Binder design against a DUF1499 domain-containing protein

A leucine in a loop, flanked by an arginine and a second leucine, is the most distinctive residue of this site. It belongs to a DUF1499 domain-containing protein from Aurantimonadaceae, which was the target for a 72-residue minibinder. All structures and binding effects described here came from computation, not from experiment.

Target sequence: MASPLETLWTRLAGPADQGPVDFAHLQRRSVPNDALAASPGAASGKVDLALPVYADAPDALLRRLDAYVAGDGNIERVDDRANPTYRRYVVRTRLLRFPDTVDAEALPAEGGGALLRLYARSQLGKGDFGANAKRLARWAAGLAGI

Starting binder: DEEDEIGEEDEEEDRVEFERAVDAFPYNLPFALFLQIRRLAELQEAGDSKLARRMRRFIRDLARRVEEAENQ

Predicted starting complex, target first:
């Protein structure tokens, strides 16, 4: 059951899950409320945070990401589970439960392992004041075990 | 235990969330304040004393912002 505040956000702004992005044709937002993290070669255009190439196979990398975020009760996986190398999450802020969406996709890396791309975007407001970029940095650190 | 004090990272996160709340309701700060008071009640009913304490500080700061705006 959604809390009364979460129900209000849905009424004002629509479902918290903003739906999937197409990473191959991703257009960055014109307002400063999104962030993109990517391994080398995994994204074109503006990348806010560089990610390494991971030793995991692509689906194994996303299982590891899912295990990391599962420890946070403010994060819910919301994708349809049809693509084993793509996941999407709704992340809510601690105090007011503002919804943000994070898309994750892993690609096979040349020579083995996986590239990762993460896209975070706010549903409410025109600015995130760095929250989405900082979130992606925390997720990257979590995957690195630091 | 782990919820006995508000750390520097939590304070920064709360400050950012405060600015997001003001940005989301730029023409209706009293409504933003009302939402925060409702959230405090939810946290108190849930027994989440750490977040409730953070939320009280959040409400105090927004109320000050509302008062300042009304004195303009």
């Amino acid at each position: 059951m959604a809390s009364p505040l979460e129900t209000l956000w849905t009424r004002l702004a629509g479902p918290a899950d903003q739906g999937p992005v197409d990473f191959a044709h991703l257009q960055r937002r014109s307002v400063p409320n999104d962030a993109l993290a990517a391994s080398p070669g995994a994204a074109s255009g503006k990348v806010d945070l560089a990610l390494p190439v991971y030793a995991d196979a692509p689906d194994a990398l996303l299982r590891r990401l899912d295990a990391y975020v599962a420890g946070d009760g403010n994060i819910e996986r919301v994708d349809d589970r049809a693509n084993p190398t793509y996941r999407r999450y709704v992340v809510r802020t601690r105090l007011l439960r503002f919804p943000d969406t994070v898309d994750a996709e892993a690609l096979p890396a040349e020579g083995g392992g996986a590239l990762l791309r993460l896209y975070a975007r706010s549903q409410l407001g025109k600015g995130d004041f760095g929250a989405n970029a900082k979130r992606l940095a925390r997720w990257a650190a979590g995957l690195a075990g630091i | 235990d782990e919820e006995d004090e508000i750390g520097e990272e939590d304070e920064e996160e709360d400050r950012v969330e405060f600015e997001r709340a003001v940005d989301a309701f730029p023409y209706n700060l009293p409504f933003a304040l009302f939402l925060q008071i409702r959230r405090l009640a939810e946290l108190q009913e849930a027994g989440d004393s750490k977040l409730a304490r953070r939320m009280r500080r959040f409400i105090r700061d927004l109320a000050r912002r509302v008062e300042e705006a009304e004195n303009q």

In the starting model, all three binder helices touched that leucine, the target's L95. Binder helix 1 also ran past the target's F98 and the loop bearing F129, while helix 2 met the target's N-terminal helix at L5, L8 and W9. Each round made one or two swaps in the best design so far and was compared with it.

Round 1. The swap A52T changed an alanine in binder helix 3 that had no consistent contact with the target. Predicted affinity fell sharply. The variant could not be placed on the target with confidence, and the contacts do not explain why. Threonine branches at its beta carbon and suits helices less well than alanine, so the binder's own fold may have suffered.

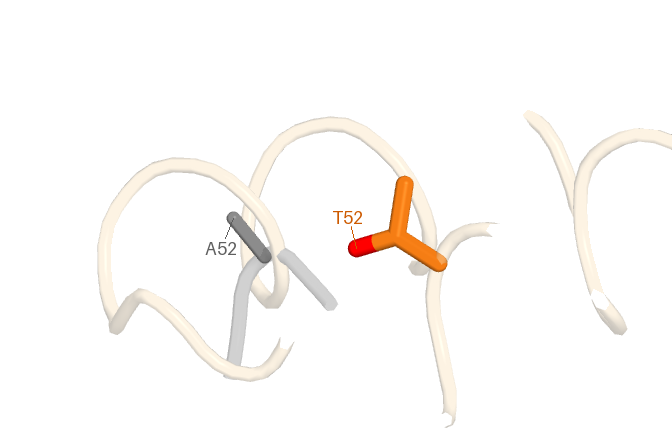
The binder swap A52T, with no target residue near enough to draw; close-ups show the old side chain in gray, the new one in orange and target residues in blue. Each close-up shows one of several predicted models, with close polar atoms joined by dashes; the text counts only contacts that most of the models share.

Round 2. R20M and A24D were made together in binder helix 1. R20 had lain against the target's F98, D128 and F129, with a salt bridge to D100 and a hydrogen bond to S122, while A24 had only grazed F98 and G125. The pair was predicted to impair binding. M20 still rested on the two target phenylalanines but made neither polar link, and D24 just brushed G125. The binder's D23 also lost its hold on the target's K126, G127 and F129, although binder Y27 reached target L12. The missing polar links were a plausible cause, but either swap could have contributed.

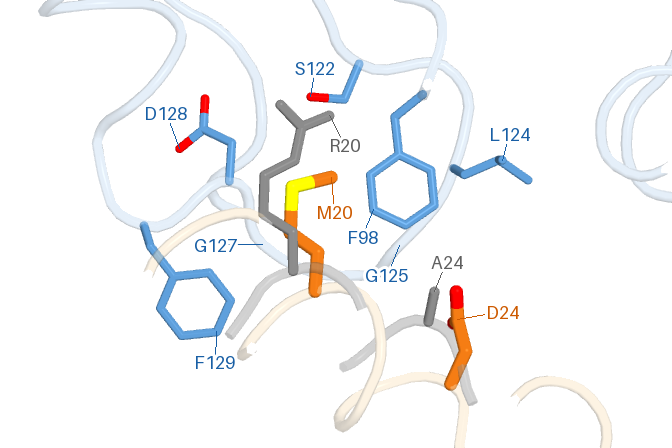
R20M and A24D, with the target's F98, S122, G125, D128 and F129.

Round 3. E19P in binder helix 1 was paired with M55L in helix 3. E19 had leaned on the target's F129, and M55 on its L95 and L96. The variant badly underperformed in silico, and no reliable complex emerged. Proline lacks the backbone NH that a helix uses for hydrogen bonding, which made it the natural suspect, though the leucine's effect could not be separated.

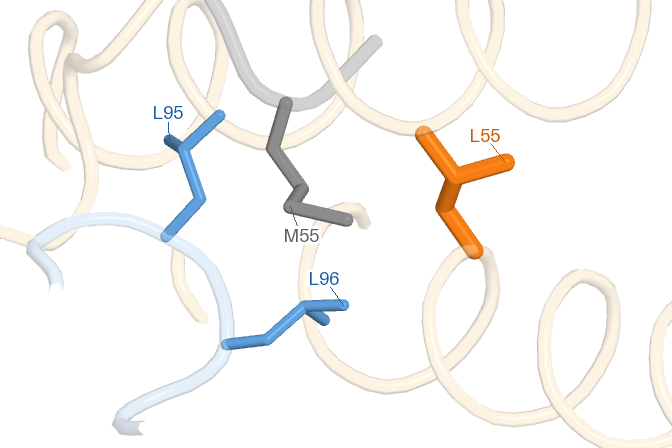
M55L beside the target's L95 and L96.

Round 4. This round combined R39I in binder helix 2 with F58A in helix 3. R39 had stretched along the target's L5, L95, L96 and R97, hydrogen bonding to the backbone of R94 and L95. F58 had covered both loop leucines. The combination was predicted to be highly damaging, and the binder's position became uncertain. Isoleucine cannot make arginine's side-chain hydrogen bonds, and alanine offers little of a ring's surface, so either change might have loosened the grip on the loop.

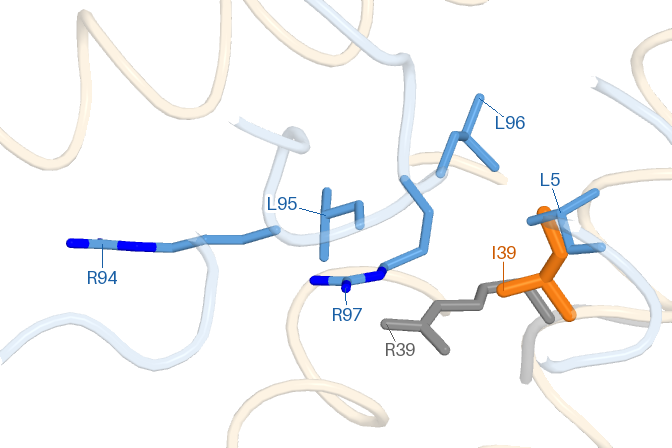
R39I with the target's L5, R94, L95, L96 and R97.

Round 5. Two acids in binder helix 1 were replaced, by D10L and E17Q. D10 had formed a salt bridge with the target's R94. E17 had nestled against T93 and L95, hydrogen bonding to T93 and to the backbone of L95 and L96. By the score, the result was far inferior, with no dependable binding arrangement. A carboxylate can accept hydrogen bonds on both oxygens, whereas glutamine turns one of them into a donor, which may have suited the loop's NH groups poorly. The loss of D10's charge could also have mattered.

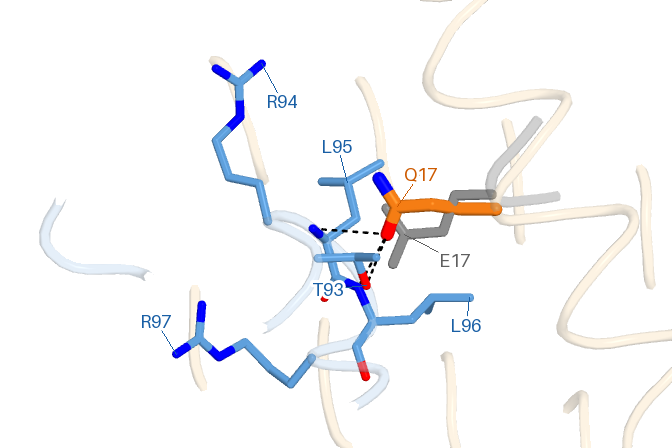
E17Q next to the target's loop, from T93 to R97.

Round 6. E13D shortened an acid in binder helix 1 that had lain against the target's R94 and paired with its charge. The swap was predicted to be tolerated, with about no change, and was not kept. D13 formed salt bridges with the target's K134 and R138 instead, and the binder's E9 also engaged R138. With several basic residues within reach, one pairing apparently stood in for another.

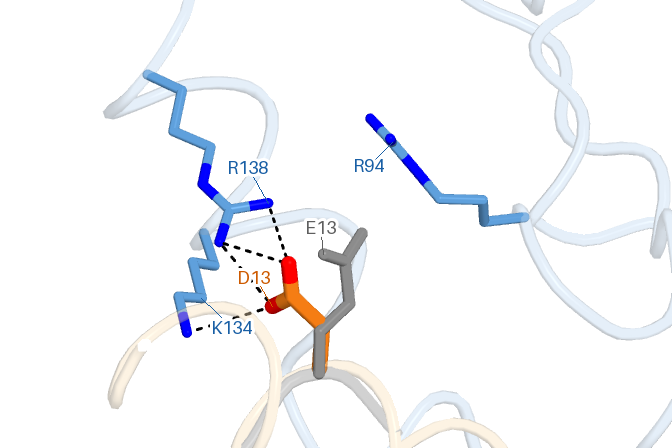
E13D among the target's R94, K134 and R138.

Round 7. L35I altered the leucine in binder helix 2 that sat against the target's L5, L8 and W9. Predicted affinity rose, and the variant became the best design so far. I35 touched the same residues, and farther away the binder's E13 gained a salt bridge to the target's R138. Isoleucine is just as hydrophobic but branches closer to the backbone, so it may have fitted this nonpolar face better. The local contacts alone did not account for the gain.

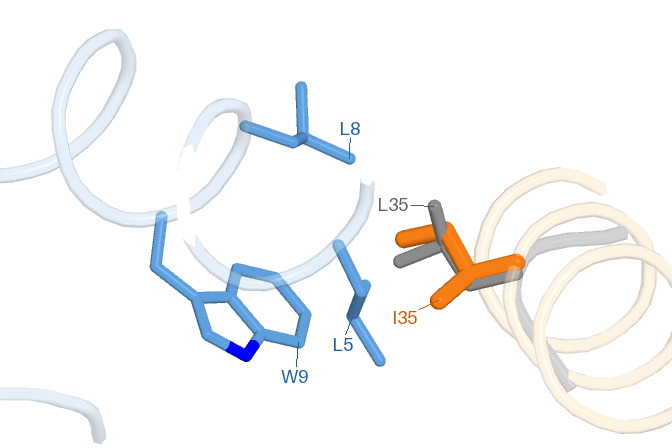
L35I against the target's L5, L8 and W9.

Round 8. E13Q was combined with I35L. The binder's E13 had been bridging the target's R94 and R138, and I35 had rested on L5, L8 and W9. This variant underperformed in silico. Neutral Q13 barely reached either arginine, while L35 kept the same neighbors. Binder E17 gained contact with target L96 as binder M55 lost it. Removing the charge may have cost something, but undoing the previous round's swap could explain the decline by itself.

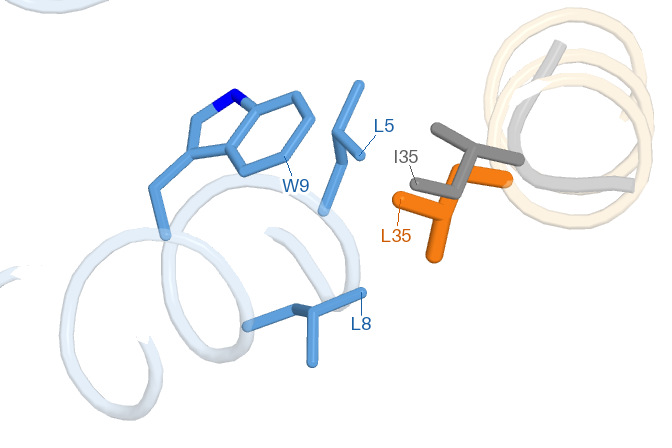
I35L with the target's L5, L8 and W9.

Round 9. E17R and E42R reversed two of the binder's charges. E17 had been hydrogen bonded to the target's T93 and the backbone of L95 and L96. E42, in helix 2, had touched the target's P4 and bonded to the backbone of L5. Together the swaps were predicted to impair binding severely, and the model settled on no trustworthy complex. Both acids had probably served as acceptors for backbone NH groups, a role that an arginine side chain cannot fill. Their separate effects remained unknown.

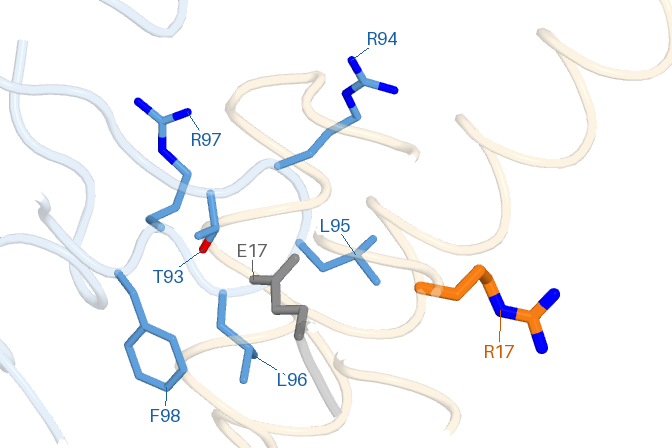
E17R alongside the target's residues T93 to F98.

Round 10. D14R in binder helix 1 came with M55I in helix 3. D14 had touched the target's L95, and M55 had lain over L95 and L96. There was a steep fall in predicted affinity, and the placement of the binder was unreliable. The new arginine may have been repelled by the target's nearby R94, or a branched residue may have fitted the leucines less well than flexible methionine. Both replacements tried for M55 came with a second swap, so its importance stayed unresolved.

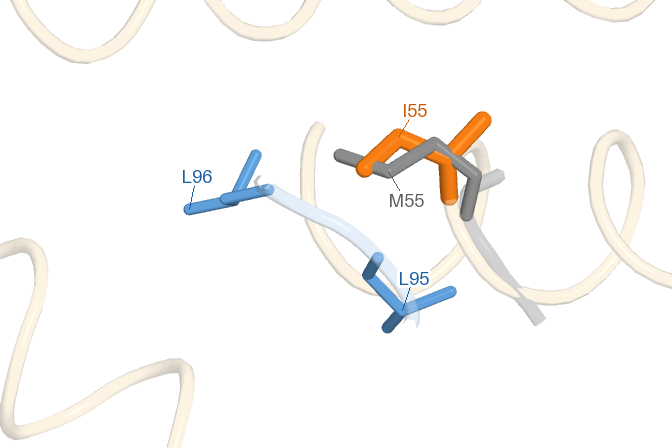
M55I near the target's L95 and L96.

Round 11. E17I was made alone, at the binder glutamate that held the target's T93 and loop backbone through hydrogen bonds. It was inferior by the score. I17 fitted against the target's T93, L95 and L96, but the hydrogen bonds were gone. Binder F31 gained contact with target L8, while binder E13, A21 and R39 lost their contacts with target R138, F98 and L95, respectively. Nonpolar contact seemed able to preserve the complex without making up for the carboxylate.

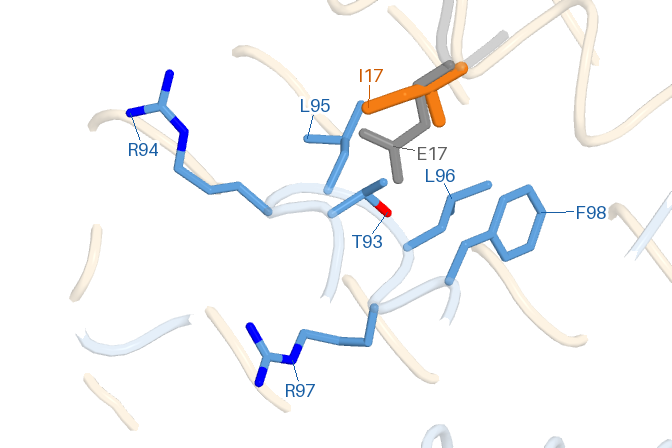
E17I with the target's T93, L95, L96 and F98.

Round 12. E17Y put an aromatic ring in place of the same glutamate, which had been tucked against the target's T93 and L95 and bonded to the loop. The swap was predicted to be very damaging. Unlike isoleucine, tyrosine yielded no credible bound model. It probably added crowding to the loss of the carboxylate, and its lone hydroxyl was unlikely to reproduce glutamate's bonds.

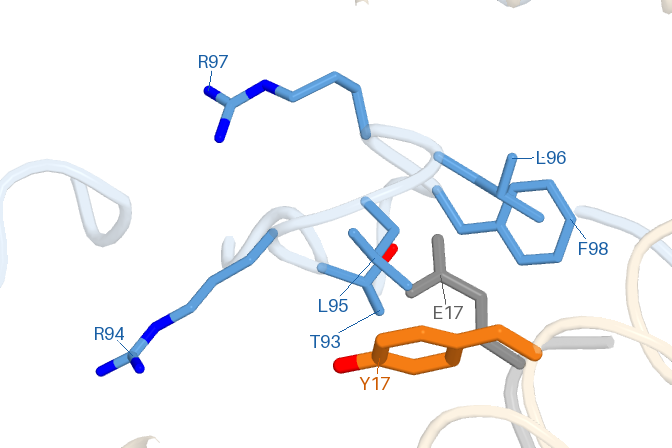
E17Y beside the target's T93, L95, L96 and F98.

Round 13. F31Y in binder helix 2 accompanied R54M in helix 3. F31 had only skimmed the target's L8 and L12, and R54 had sat near the like charge of the target's R94. The variant underperformed by a wide margin in silico, leaving its binding position in doubt. These sparse contacts offered no explanation, since removing a repulsion might have been expected to help. Either residue may have mattered for the binder's own structure.

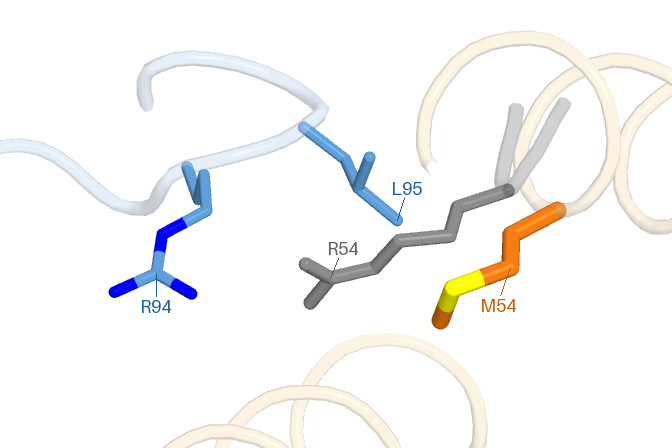
R54M near the target's R94 and L95.

Round 14. R20F changed only the binder arginine that lay on the target's F98, D128 and F129, bonded to D100 and S122, and sat near the positive R135. Predicted affinity fell. F20 kept the packing and extended it to the target's G125 and G127, but it made no polar links, and binder R39 slipped off target L95. Taken with round 2, this suggested that the salt bridge and hydrogen bond were worth more than extra nonpolar surface or relief from R135's charge.

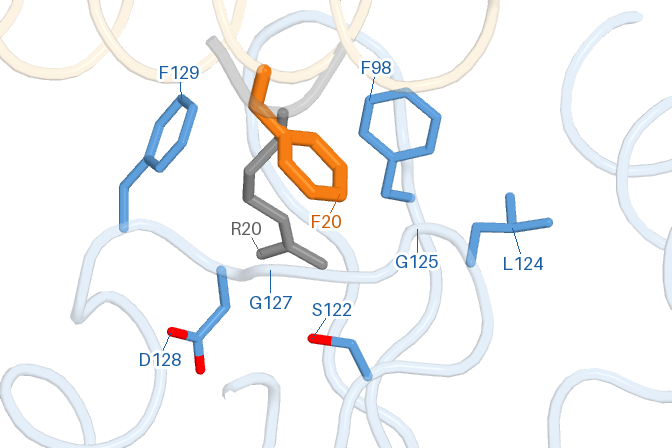
R20F amid the target's F98, S122, G125, G127, D128 and F129.

Round 15. V16G in binder helix 1 was joined by S49R in helix 3. V16 had lightly brushed the target's D128, F129 and A131, and S49 had made no lasting contact. The pair was predicted to improve binding greatly, and the variant became the best design so far. G16 only grazed the target's F129, and R49 still had no regular partner. Around target L95, binder R54 gained contact while D14 and M55 lost it, and binder I35 moved off target L5. Removing the valine may have let helix 1 settle differently, or the arginine may have acted through the binder's fold or charge. Neither swap was tested alone, and the contacts did not explain so large a gain.

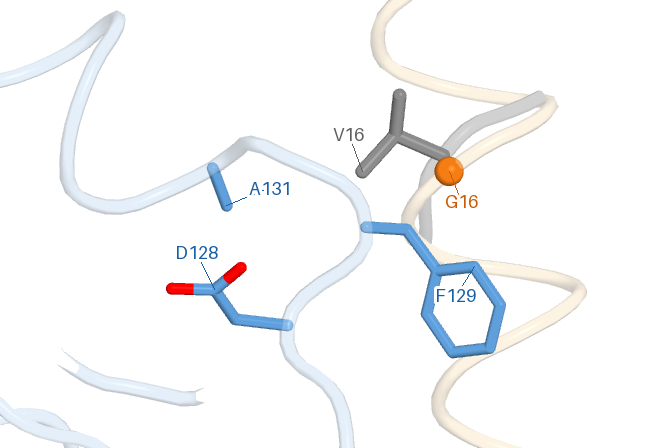
V16G opposite the target's D128, F129 and A131.

Round 16. F58Y added a hydroxyl to the ring in binder helix 3 that covered the target's L95 and L96. The swap proved far inferior by the score. Y58 kept L95 but lost L96. Binder R54 also left target L95, and binder E17 left target F98 while gaining a hydrogen bond to the backbone of R94. A polar group was probably hard to accommodate in this leucine-lined spot, and it may have shifted the surrounding packing.

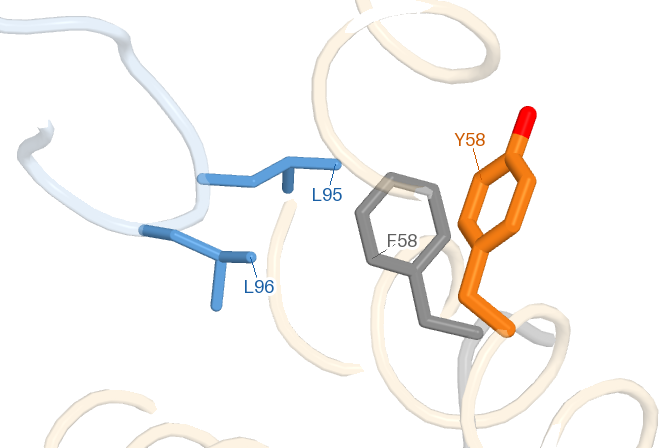
F58Y against the target's L95 and L96.

Round 17. G16P replaced the binder glycine that barely met the target's F129. The change was predicted to be damaging. P16 made firmer contact with F129, and binder I35 regained target L5, but binder E13 lost its salt bridge to target R138. Proline may have distorted helix 1, or its ring may have filled space that was better left open.

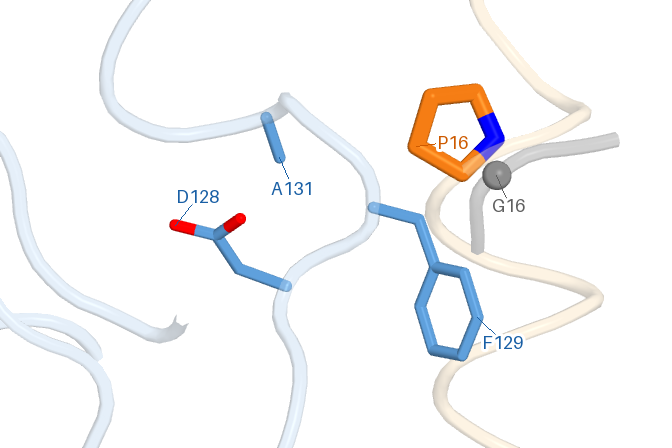
G16P facing the target's D128, F129 and A131.

Round 18. D14E lengthened an acid in binder helix 1 that had only a glancing contact with the target's L95. The variant underperformed in silico. E14 now lay against L95, so closer contact brought no predicted benefit. The cause was unclear, though a charged group pressed against a leucine may have been costly to strip of water.

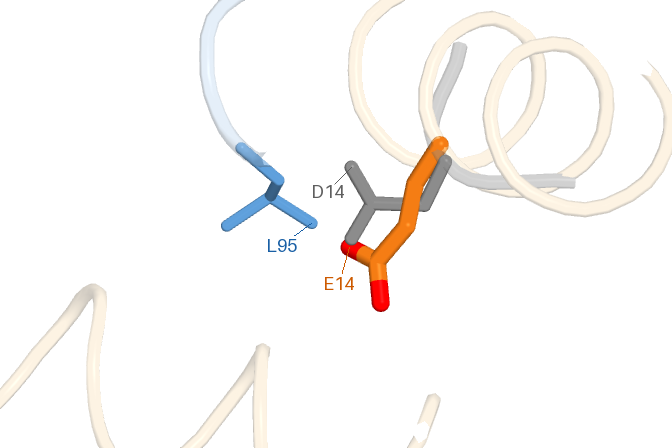
D14E next to the target's L95.

The best design overall came from round 15 and carried L35I, V16G and S49R. It was far superior to the start by the score, and its interface was modelled with confidence.

Final binder: DEEDEIGEEDEEEDRGEFERAVDAFPYNLPFALFIQIRRLAELQEAGDRKLARRMRRFIRDLARRVEEAENQ

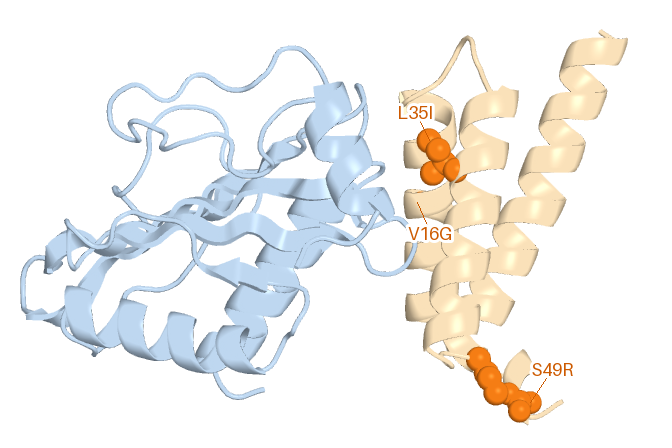
The final complex, with the target in pale blue, the binder in pale orange and the side chains that differ from the start as orange spheres.

For this target, the predictions favored a binder that held the L95 loop by both its backbone and its side chains. Glutamate at binder position 17 supplied hydrogen bonds to the target's T93 and loop backbone, and neither isoleucine nor tyrosine could match it. The binder's R39 also bonded to that backbone, although it was never changed alone. The target's L95 and L96 were covered by the nonpolar binder residues L51, M55 and F58, with phenylalanine strongly preferred to tyrosine at 58.

On one side of the loop, the predictions favored arginine at binder position 20, which could lie on the target's F98 and F129 while reaching D100 and S122. On the other, they favored isoleucine over leucine at binder position 35, against the target's L8 and W9, with binder E42 bonding to the backbone of target L5. Either acid served at binder position 13 when tested in the starting design, and binder E12 and E13 ended up paired with the target's K134 and R138. Glycine at 16 and arginine at 49 were best kept together, since their predicted benefit was never separated.

The predictions argued against trading the polar links at binder positions 17 and 20 for hydrophobic bulk, placing proline in the middle of helix 1, lengthening D14, or putting threonine at 52. More contact with the target did not by itself mean higher predicted affinity, and positions with little or no contact were not necessarily free to change.